Q: The target is a response regulatory domain-containing protein from Bacteroidota, possibly just one domain of it, with the sequence MTKLFKFFLAICLIKKKIEMNIINNKLDKIDKTILIVDDNPDYLKEMEEVVGSFGFKTIIANGQKKAEEILEHTKPDLAIYDLVMEKDDSGFILSYRTKKKYPNLPIIMISAVTSKRGMTFSLDTKLEKQWIKADVFLPKGIRYDQLHREIEKLLKM

The starting design is an 82-residue minibinder: SMLRDAKRVLRRAQRYLRRTTDKSDRALLRRLIRAARKAIRAVKRLGEESDRSQGLMSEAVYLLKAFKKLNGIPANDDDDDD

This is the structural model for those sequences.
């Protein structure tokens, strides 16, 4: 009887802790704002809807200039930048300037370079950490449930 | 320094290109080589603290990482010291 009561009490305490964590995560999402930057208007609209469906507030920008205007007056909780890699380094410039202004602001880079393999990666080496001012790289075709998990991970939810 | 690191990235990319036959991998390595060369020129002209130098260096290092991940090459800090 004493062992059974202690076991039941432990299960109840674990269950209550889980329920409180679920409530706190929902409240935190209401207060979180995600900046989304992409020059493709159809993709930008889709990302606004998807990220909004996760429960976050969103601010969208159609390019680097608009994104920098927003960042002058608003600190988002996380930023998602499209990385156009062929002949354009403006995603990396925006990321560098964003981290210079807000060193702890998490940045997700969306990249087509690894979309073929669906690869996600963080920075591993000293060289990468020295020169790349972003936190994680996601493929452009990433599943939206995975995008949701990456956002929550960077927000420490 | 950025100049030293950019030259190291360039040399490593050139070595990979000599050993690489796959068309898409070679195209990725040529993009990487272009970015590293642009970073070297930007650092010499503008200094490493310029936004352009920083952006180009970030691109070169990212493309090196992407190439290594796509080809199963380990992300070792000592990888490019040889």
């Amino acid at each position: 009887m004493t062992k059974l009561f202690k076991f039941f009490l432990a299960i109840c305490l674990i269950k209550k802790k889980i329920e409180m964590n679920i409530i706190n995560n929902k409240l935190d999402k209401i207060d979180k704002t995600i900046l989304i930057v992409d020059d493709n208007p159809d993709y930008l609209k889709e990302m606004e809807e998807v990220v909004g469906s996760f429960g976050f507030k969103t601010i969208i920008a159609n390019g680097q200039k608009k994104a920098e205007e927003i960042l002058e007056h608003t600190k988002p909780d996380l930023a998602i930048y499209d990385l156009v890699m062929e002949k354009d380094d403006s995603g990396f410039i925006l990321s560098y300037r964003t981290k210079k202004k807000y060193p702890n602001l998490p940045i997700i880079m969306i990249s087509a370079v690894t979309s073929k393999r669906g690869m996600t990666f963080s920075l591993d080496t000293k060289l990468e950490k020295q020169w790349i001012k972003a936190d994680v790289f996601l493929p452009k075709g990433i599943r939206y449930d995975q995008l949701h998990r990456e956002i929550e991970k960077l927000l420490k939810m | 320094s950025m100049l030293r690191d950019a030259k190291r990235v360039l040399r490593r990319a050139q070595r990979y290109l000599r050993r690489t036959t796959d068309k898409s991998d070679r195209a990725l390595l040529r993009r990487l080589i272009r970015a590293a060369r642009k970073a070297i020129r930007a650092v010499k002209r503008l200094g490493e603290e310029s936004d352009r130098s920083q952006g180009l260096m970030s691109e070169a290092v990212y493309l090196l990482k992407a190439f290594k991940k796509l080809n199963g090459i380990p992300a070792n800090d000592d990888d490019d010291d040889d």

Where do they meet?

A: Mainly along the binder's third helix. Binder S58, V61 and Y62 face a largely hydrophobic target surface that includes F92, F121, L127, W131, I132 and F137, while binder K65 forms salt bridges with target D124 and E128. All structures and outcomes here are computational predictions, untested by experiment.

Substituted residues always belong to the binder, and their partners to the target. Each step is compared with the incumbent, the best design so far.

Q: What happens with D51P and N76S?

A: Predicted binding is stronger, and this becomes the incumbent. At the start of helix 3, P51 gives up aspartate's salt bridges to R97 and K100 but still rests against Y96 and R97. Proline often suits a helix's first turn, which may help. Loop residue S76 newly grazes T125, and neither substitution can be credited alone.

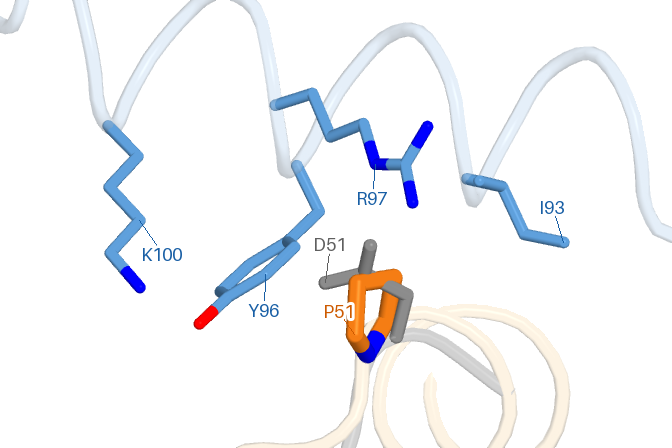
D51P beside target Y96, R97 and K100, with the old side chain gray, the new one orange and target residues blue. Dashes in these pictures mark polar contacts in a single prediction; a bond that most other predictions lack is treated as absent in the text.

Q: And E49I with Q54Y?

A: Computed binding is about the same, so the incumbent stays. Loop residue 49 trades a hydrogen bond to Y96 for contact with W131. On helix 3, Y54 keeps Y96, reaches W131 and K133, and hydrogen-bonds to the W131 backbone. Binder L28 leaves V113, and gains and losses may cancel.

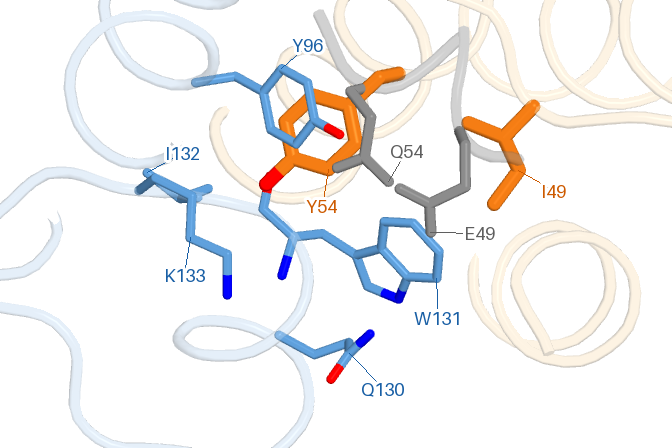
E49I and Q54Y near target Y96, W131 and K133.

Q: What about L28F and V61I?

A: This variant is predicted to bind worse and is dropped. F28 on helix 2 still meets V113, and I61 on helix 3 keeps valine's partners, L127, E128, W131 and I132. The contacts don't explain the loss, though either larger side chain could fit less comfortably.

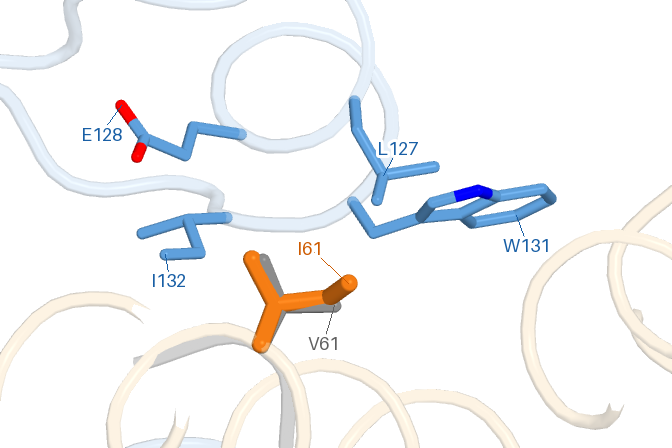
V61I among target L127, E128, W131 and I132.

Q: How do E59L and A66W fare?

A: Predicted affinity rises, and both helix 3 substitutions are carried forward. L59 keeps F92 and adds D88, plausibly helping by removing a negative charge near target D88 and D89. W66 lies against V113 and F121, which alanine only brushed. Either could supply the gain, which comes even though binder L28 loses V113 and binder R52 approaches the like-charged K87.

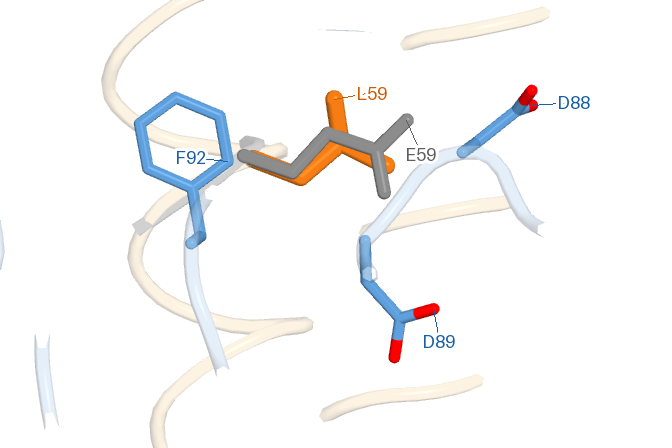
E59L beside target D88, D89 and F92.

Q: What do R31Q and M57L do?

A: The modelled interface deteriorates, so neither is kept. Position 31 on helix 2 loses a faint contact with D88. L57 on helix 3 still touches W131, but binder V61 no longer does, and binder D77 leaves T125 and K126. Flexible methionine may fit the tryptophan better than branched leucine, although R31Q could also be responsible.

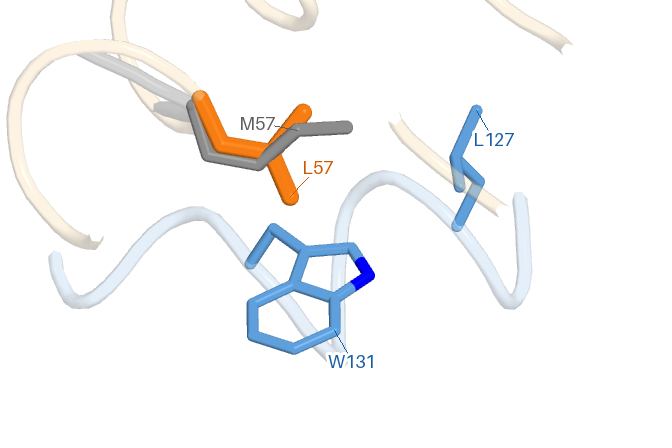
M57L near target L127 and W131.

Q: What follows from S58E and L59W?

A: Predicted binding is far weaker, and the pair is rejected. In the incumbent, S58 sits against F92 and hydrogen-bonds to the W131 backbone, while L59 touches D88 and F92. The variant cannot be placed reliably, so its contacts are unknown. Crowding around F92 or burial of glutamate's charge is a possible cause.

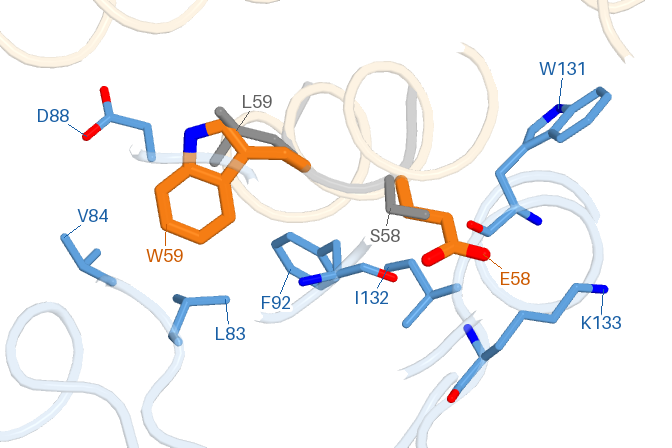
S58E and L59W laid onto the earlier design's pose, near target D88, F92 and W131.

Q: And D5N with G55N?

A: Computed binding goes down sharply, again without a trustworthy pose, and the incumbent stands. D5 on helix 1 normally touches L127 and hydrogen-bonds to W131. G55 on helix 3 skims D89, F92 and I93, where there may be no room for a side chain, but the two effects cannot be separated.

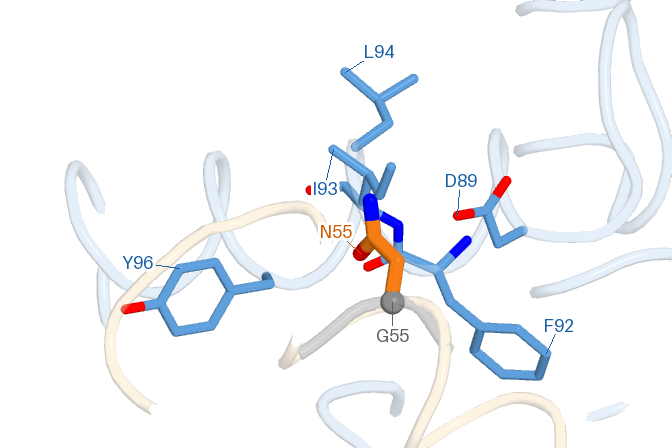
G55N laid onto the earlier design's pose, near target D89, F92 and I93.

Q: How about S58D and L59F?

A: The design is predicted to bind far worse and is discarded. D58 keeps F92, adds I132 and hydrogen-bonds to the backbone of K133 instead of W131. F59 keeps F92 but loses D88, and binder D77 leaves T125 and K126. A carboxylate among hydrophobic residues is probably costly even with a hydrogen bond, and the ring at 59 may add strain.

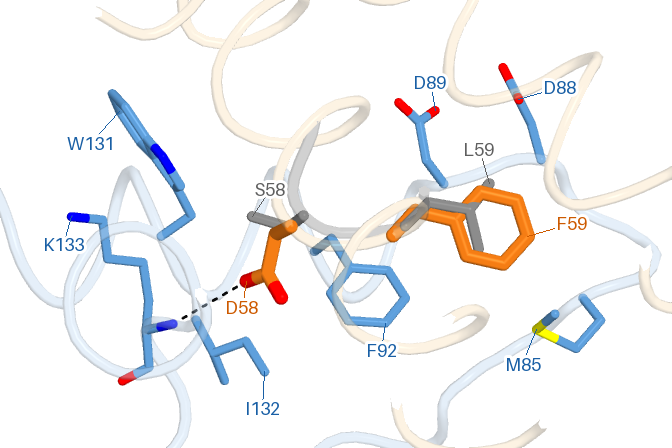
S58D and L59F near target D88, F92, I132 and K133.

Q: What comes of V9Y and S58L?

A: Predicted affinity falls steeply, so these are dropped too. V9 on helix 1 only grazes L127 in the incumbent, and the variant has no dependable pose. Since uncharged leucine fares badly as well, size may be the shared problem at 58, though each such variant carries a second substitution.

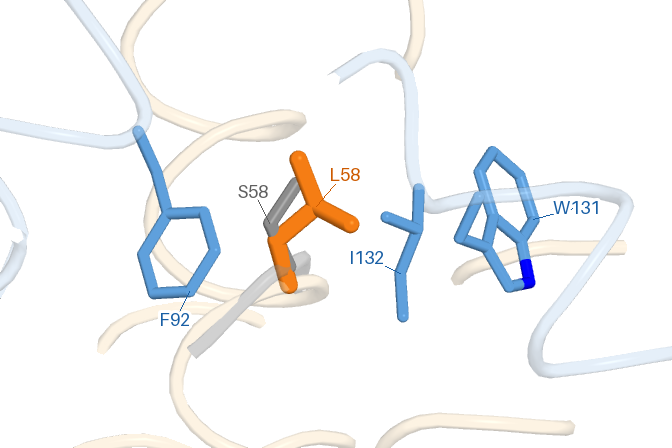
S58L beside target F92, W131 and I132.

Q: What about R12Q and D77A?

A: Predicted binding is essentially unchanged, and the incumbent remains. Position 12 on helix 1 has no lasting partner either way. Loop residue 77 loses its contacts with T125 and K126, including a hydrogen bond to the K126 backbone, so these seem to contribute little.

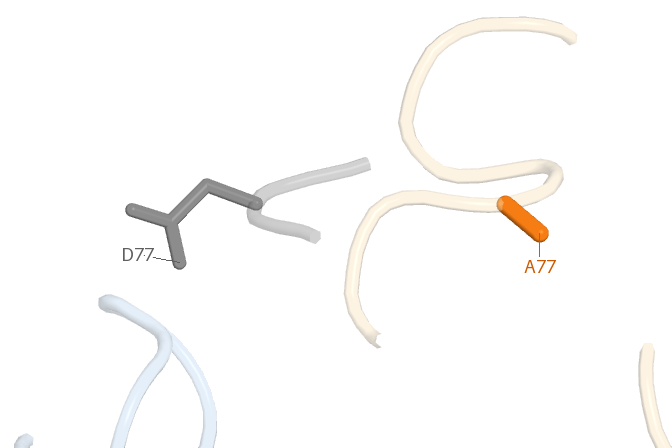
D77A, with the old binder laid onto the new pose and no target residue close enough to draw.

Q: And W66V with D77A?

A: Computed binding holds level, so neither is adopted. A77 again lets go of the target. V66 keeps F121 and touches T114 instead of V113, suggesting that a modest hydrophobic side chain serves as well as tryptophan.

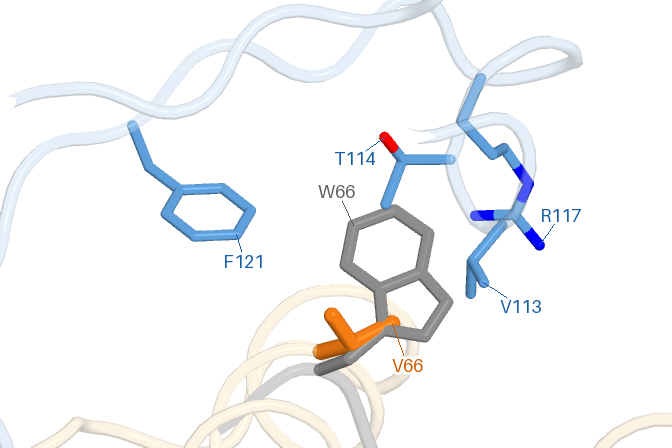
W66V near target V113, T114 and F121.

Q: What happens when S58A accompanies W66V?

A: The modelled interface improves, and both enter the incumbent. A58 gives up serine's hydrogen bond to the W131 backbone, keeps F92 and gains I132. V66 again meets T114 and F121. Because W66V looks neutral in the previous step, alanine is the likelier contributor, presumably because a small nonpolar group suits this tight, greasy spot.

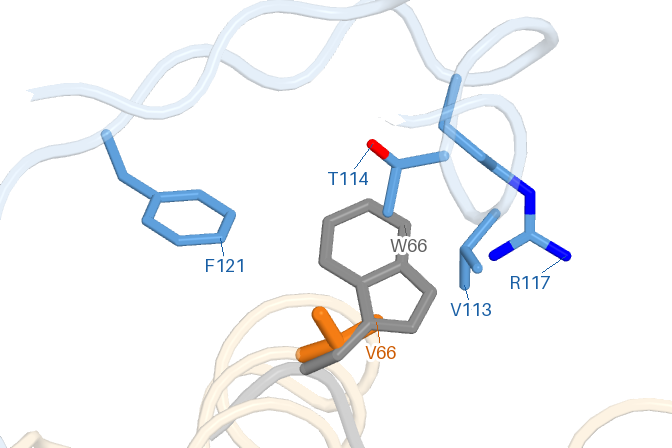
W66V beside target V113, T114, R117 and F121.

Q: What do D25S and K38R bring?

A: Predicted affinity hardly moves, and the incumbent stays. Both lie on helix 2, where position 25 has no regular partner before or after. R38 forms a salt bridge with D88 that lysine lacks, but exposed ion pairs often gain little over contact with water.

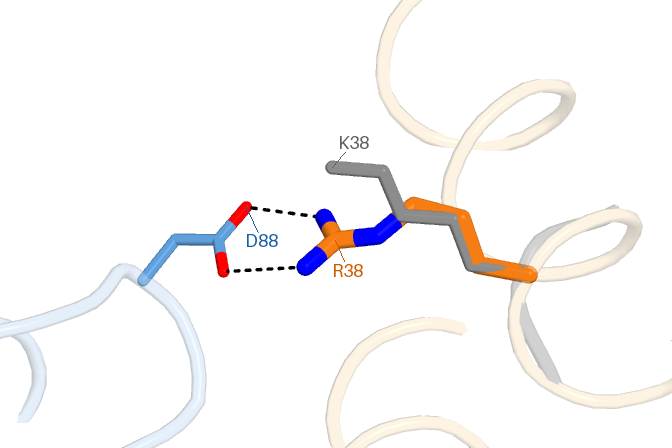
K38R with target D88.

Q: And S24D with Y62F?

A: The pair is predicted to bind about equally well and is not kept. Position 24 on helix 2 stays clear of the target. On helix 3, F62 loses tyrosine's hydrogen bond to S111, retains L83, F92, F121 and F137, and adds V113. The ring appears to matter more than the hydroxyl.

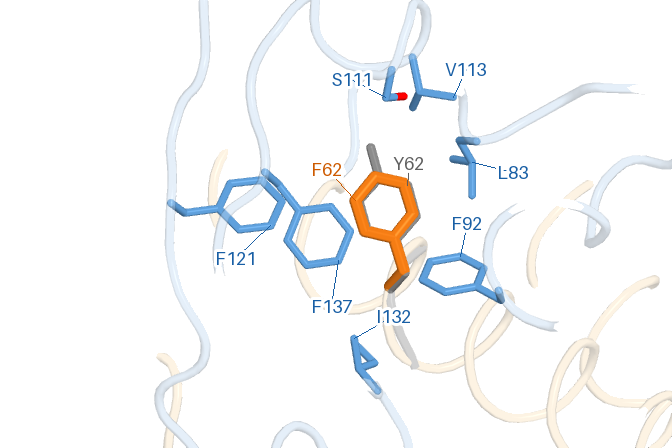
Y62F among target L83, F92, S111, V113, F121 and F137.

Q: What if S24D is paired with K38R?

A: Computed binding is much the same, leaving the incumbent in place. D24 still finds no partner, while binder R38 and R34 both form salt bridges with D88. Extra charge pairing here again seems to offer little.

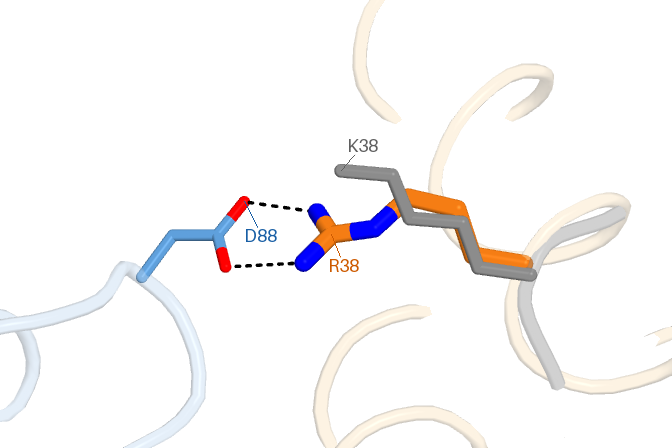
K38R near target D88.

Q: How do P51S and L70S fare?

A: The modelled interface is about as good as before, so the incumbent holds. S51 replaces proline's contacts with Y96 and R97 by a hydrogen bond to R97. S70, at the far end of helix 3, loses M119 but hydrogen-bonds to R117. Binder S24 and D25 also engage R117, and binder V66 reaches M119. Polar contacts may compensate for lost packing at these edges.

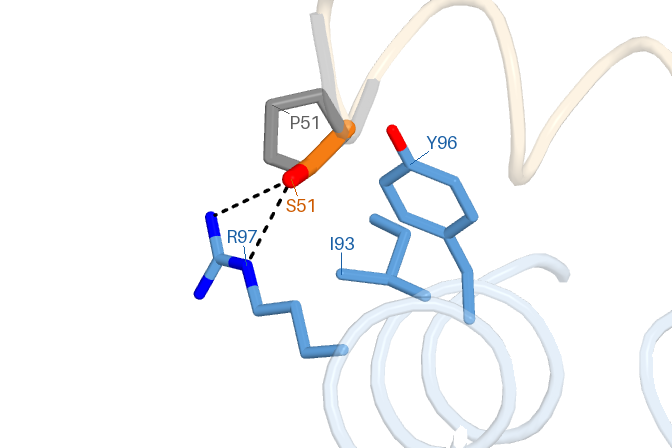
P51S beside target I93, Y96 and R97.

Q: What about Y62F with D77A?

A: Predicted binding stays level, and neither is carried forward. F62 again exchanges the S111 hydrogen bond for contact with V113. A77 loses T125, K126 and hydrogen bonds to the K126 and L127 backbone, and binder E48 leaves W131. These interactions look dispensable.

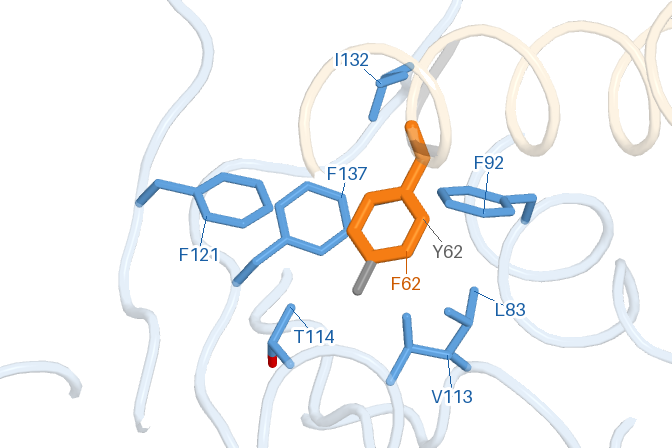
Y62F near target L83, F92, V113, F121 and F137.

Q: And D5Q with L59I?

A: Predicted affinity falls, and the incumbent is retained. Q5 keeps aspartate's partners, L127 and W131, and adds a hydrogen bond to Q130. I59 adds D89 to D88 and F92. Binder Q54 gains W131, but binder E48 loses it and binder P51 leaves Y96. Isoleucine's branching near the backbone might shift the helix, though the contacts don't single out a cause.

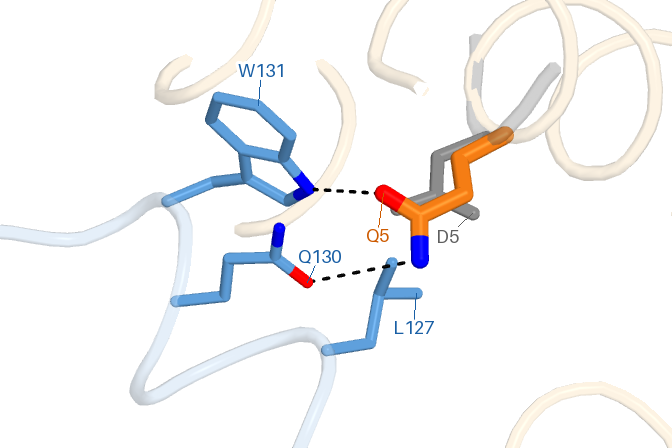
D5Q beside target L127, Q130 and W131.

Q: Which design is best overall?

A: The one carrying D51P, S58A, E59L, A66V and N76S, which is predicted to bind far better than the start and has a confidently modelled interface: SMLRDAKRVLRRAQRYLRRTTDKSDRALLRRLIRAARKAIRAVKRLGEESPRSQGLMALAVYLLKVFKKLNGIPASDDDDDD

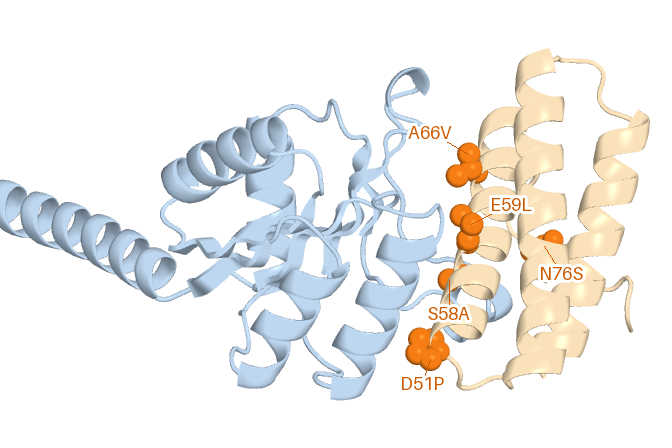
The final complex, target pale blue and binder pale orange, with side chains that differ from the start as orange spheres.

Q: What does this target want from a binder?

A: The predictions favor a helix fitted closely to the target's hydrophobic patch. On the binder, that means small, nonpolar alanine at 58 against F92 and I132, leucine at 59, tyrosine or phenylalanine at 62 among L83, F92, F121 and F137, and a hydrophobe such as valine at 66 against F121. Binder D5, M57 and V61 around W131 are best retained, as is G55, although the evidence comes from paired substitutions. Binder K65 keeps its salt bridges to D124 and E128, but is never varied.

They argue against bulk or negative charge at 58 and, less clearly, large aromatics at 59. Binder positions 51, 70 and 77 are more tolerant, and extra salt bridges to target D88 bring no predicted benefit.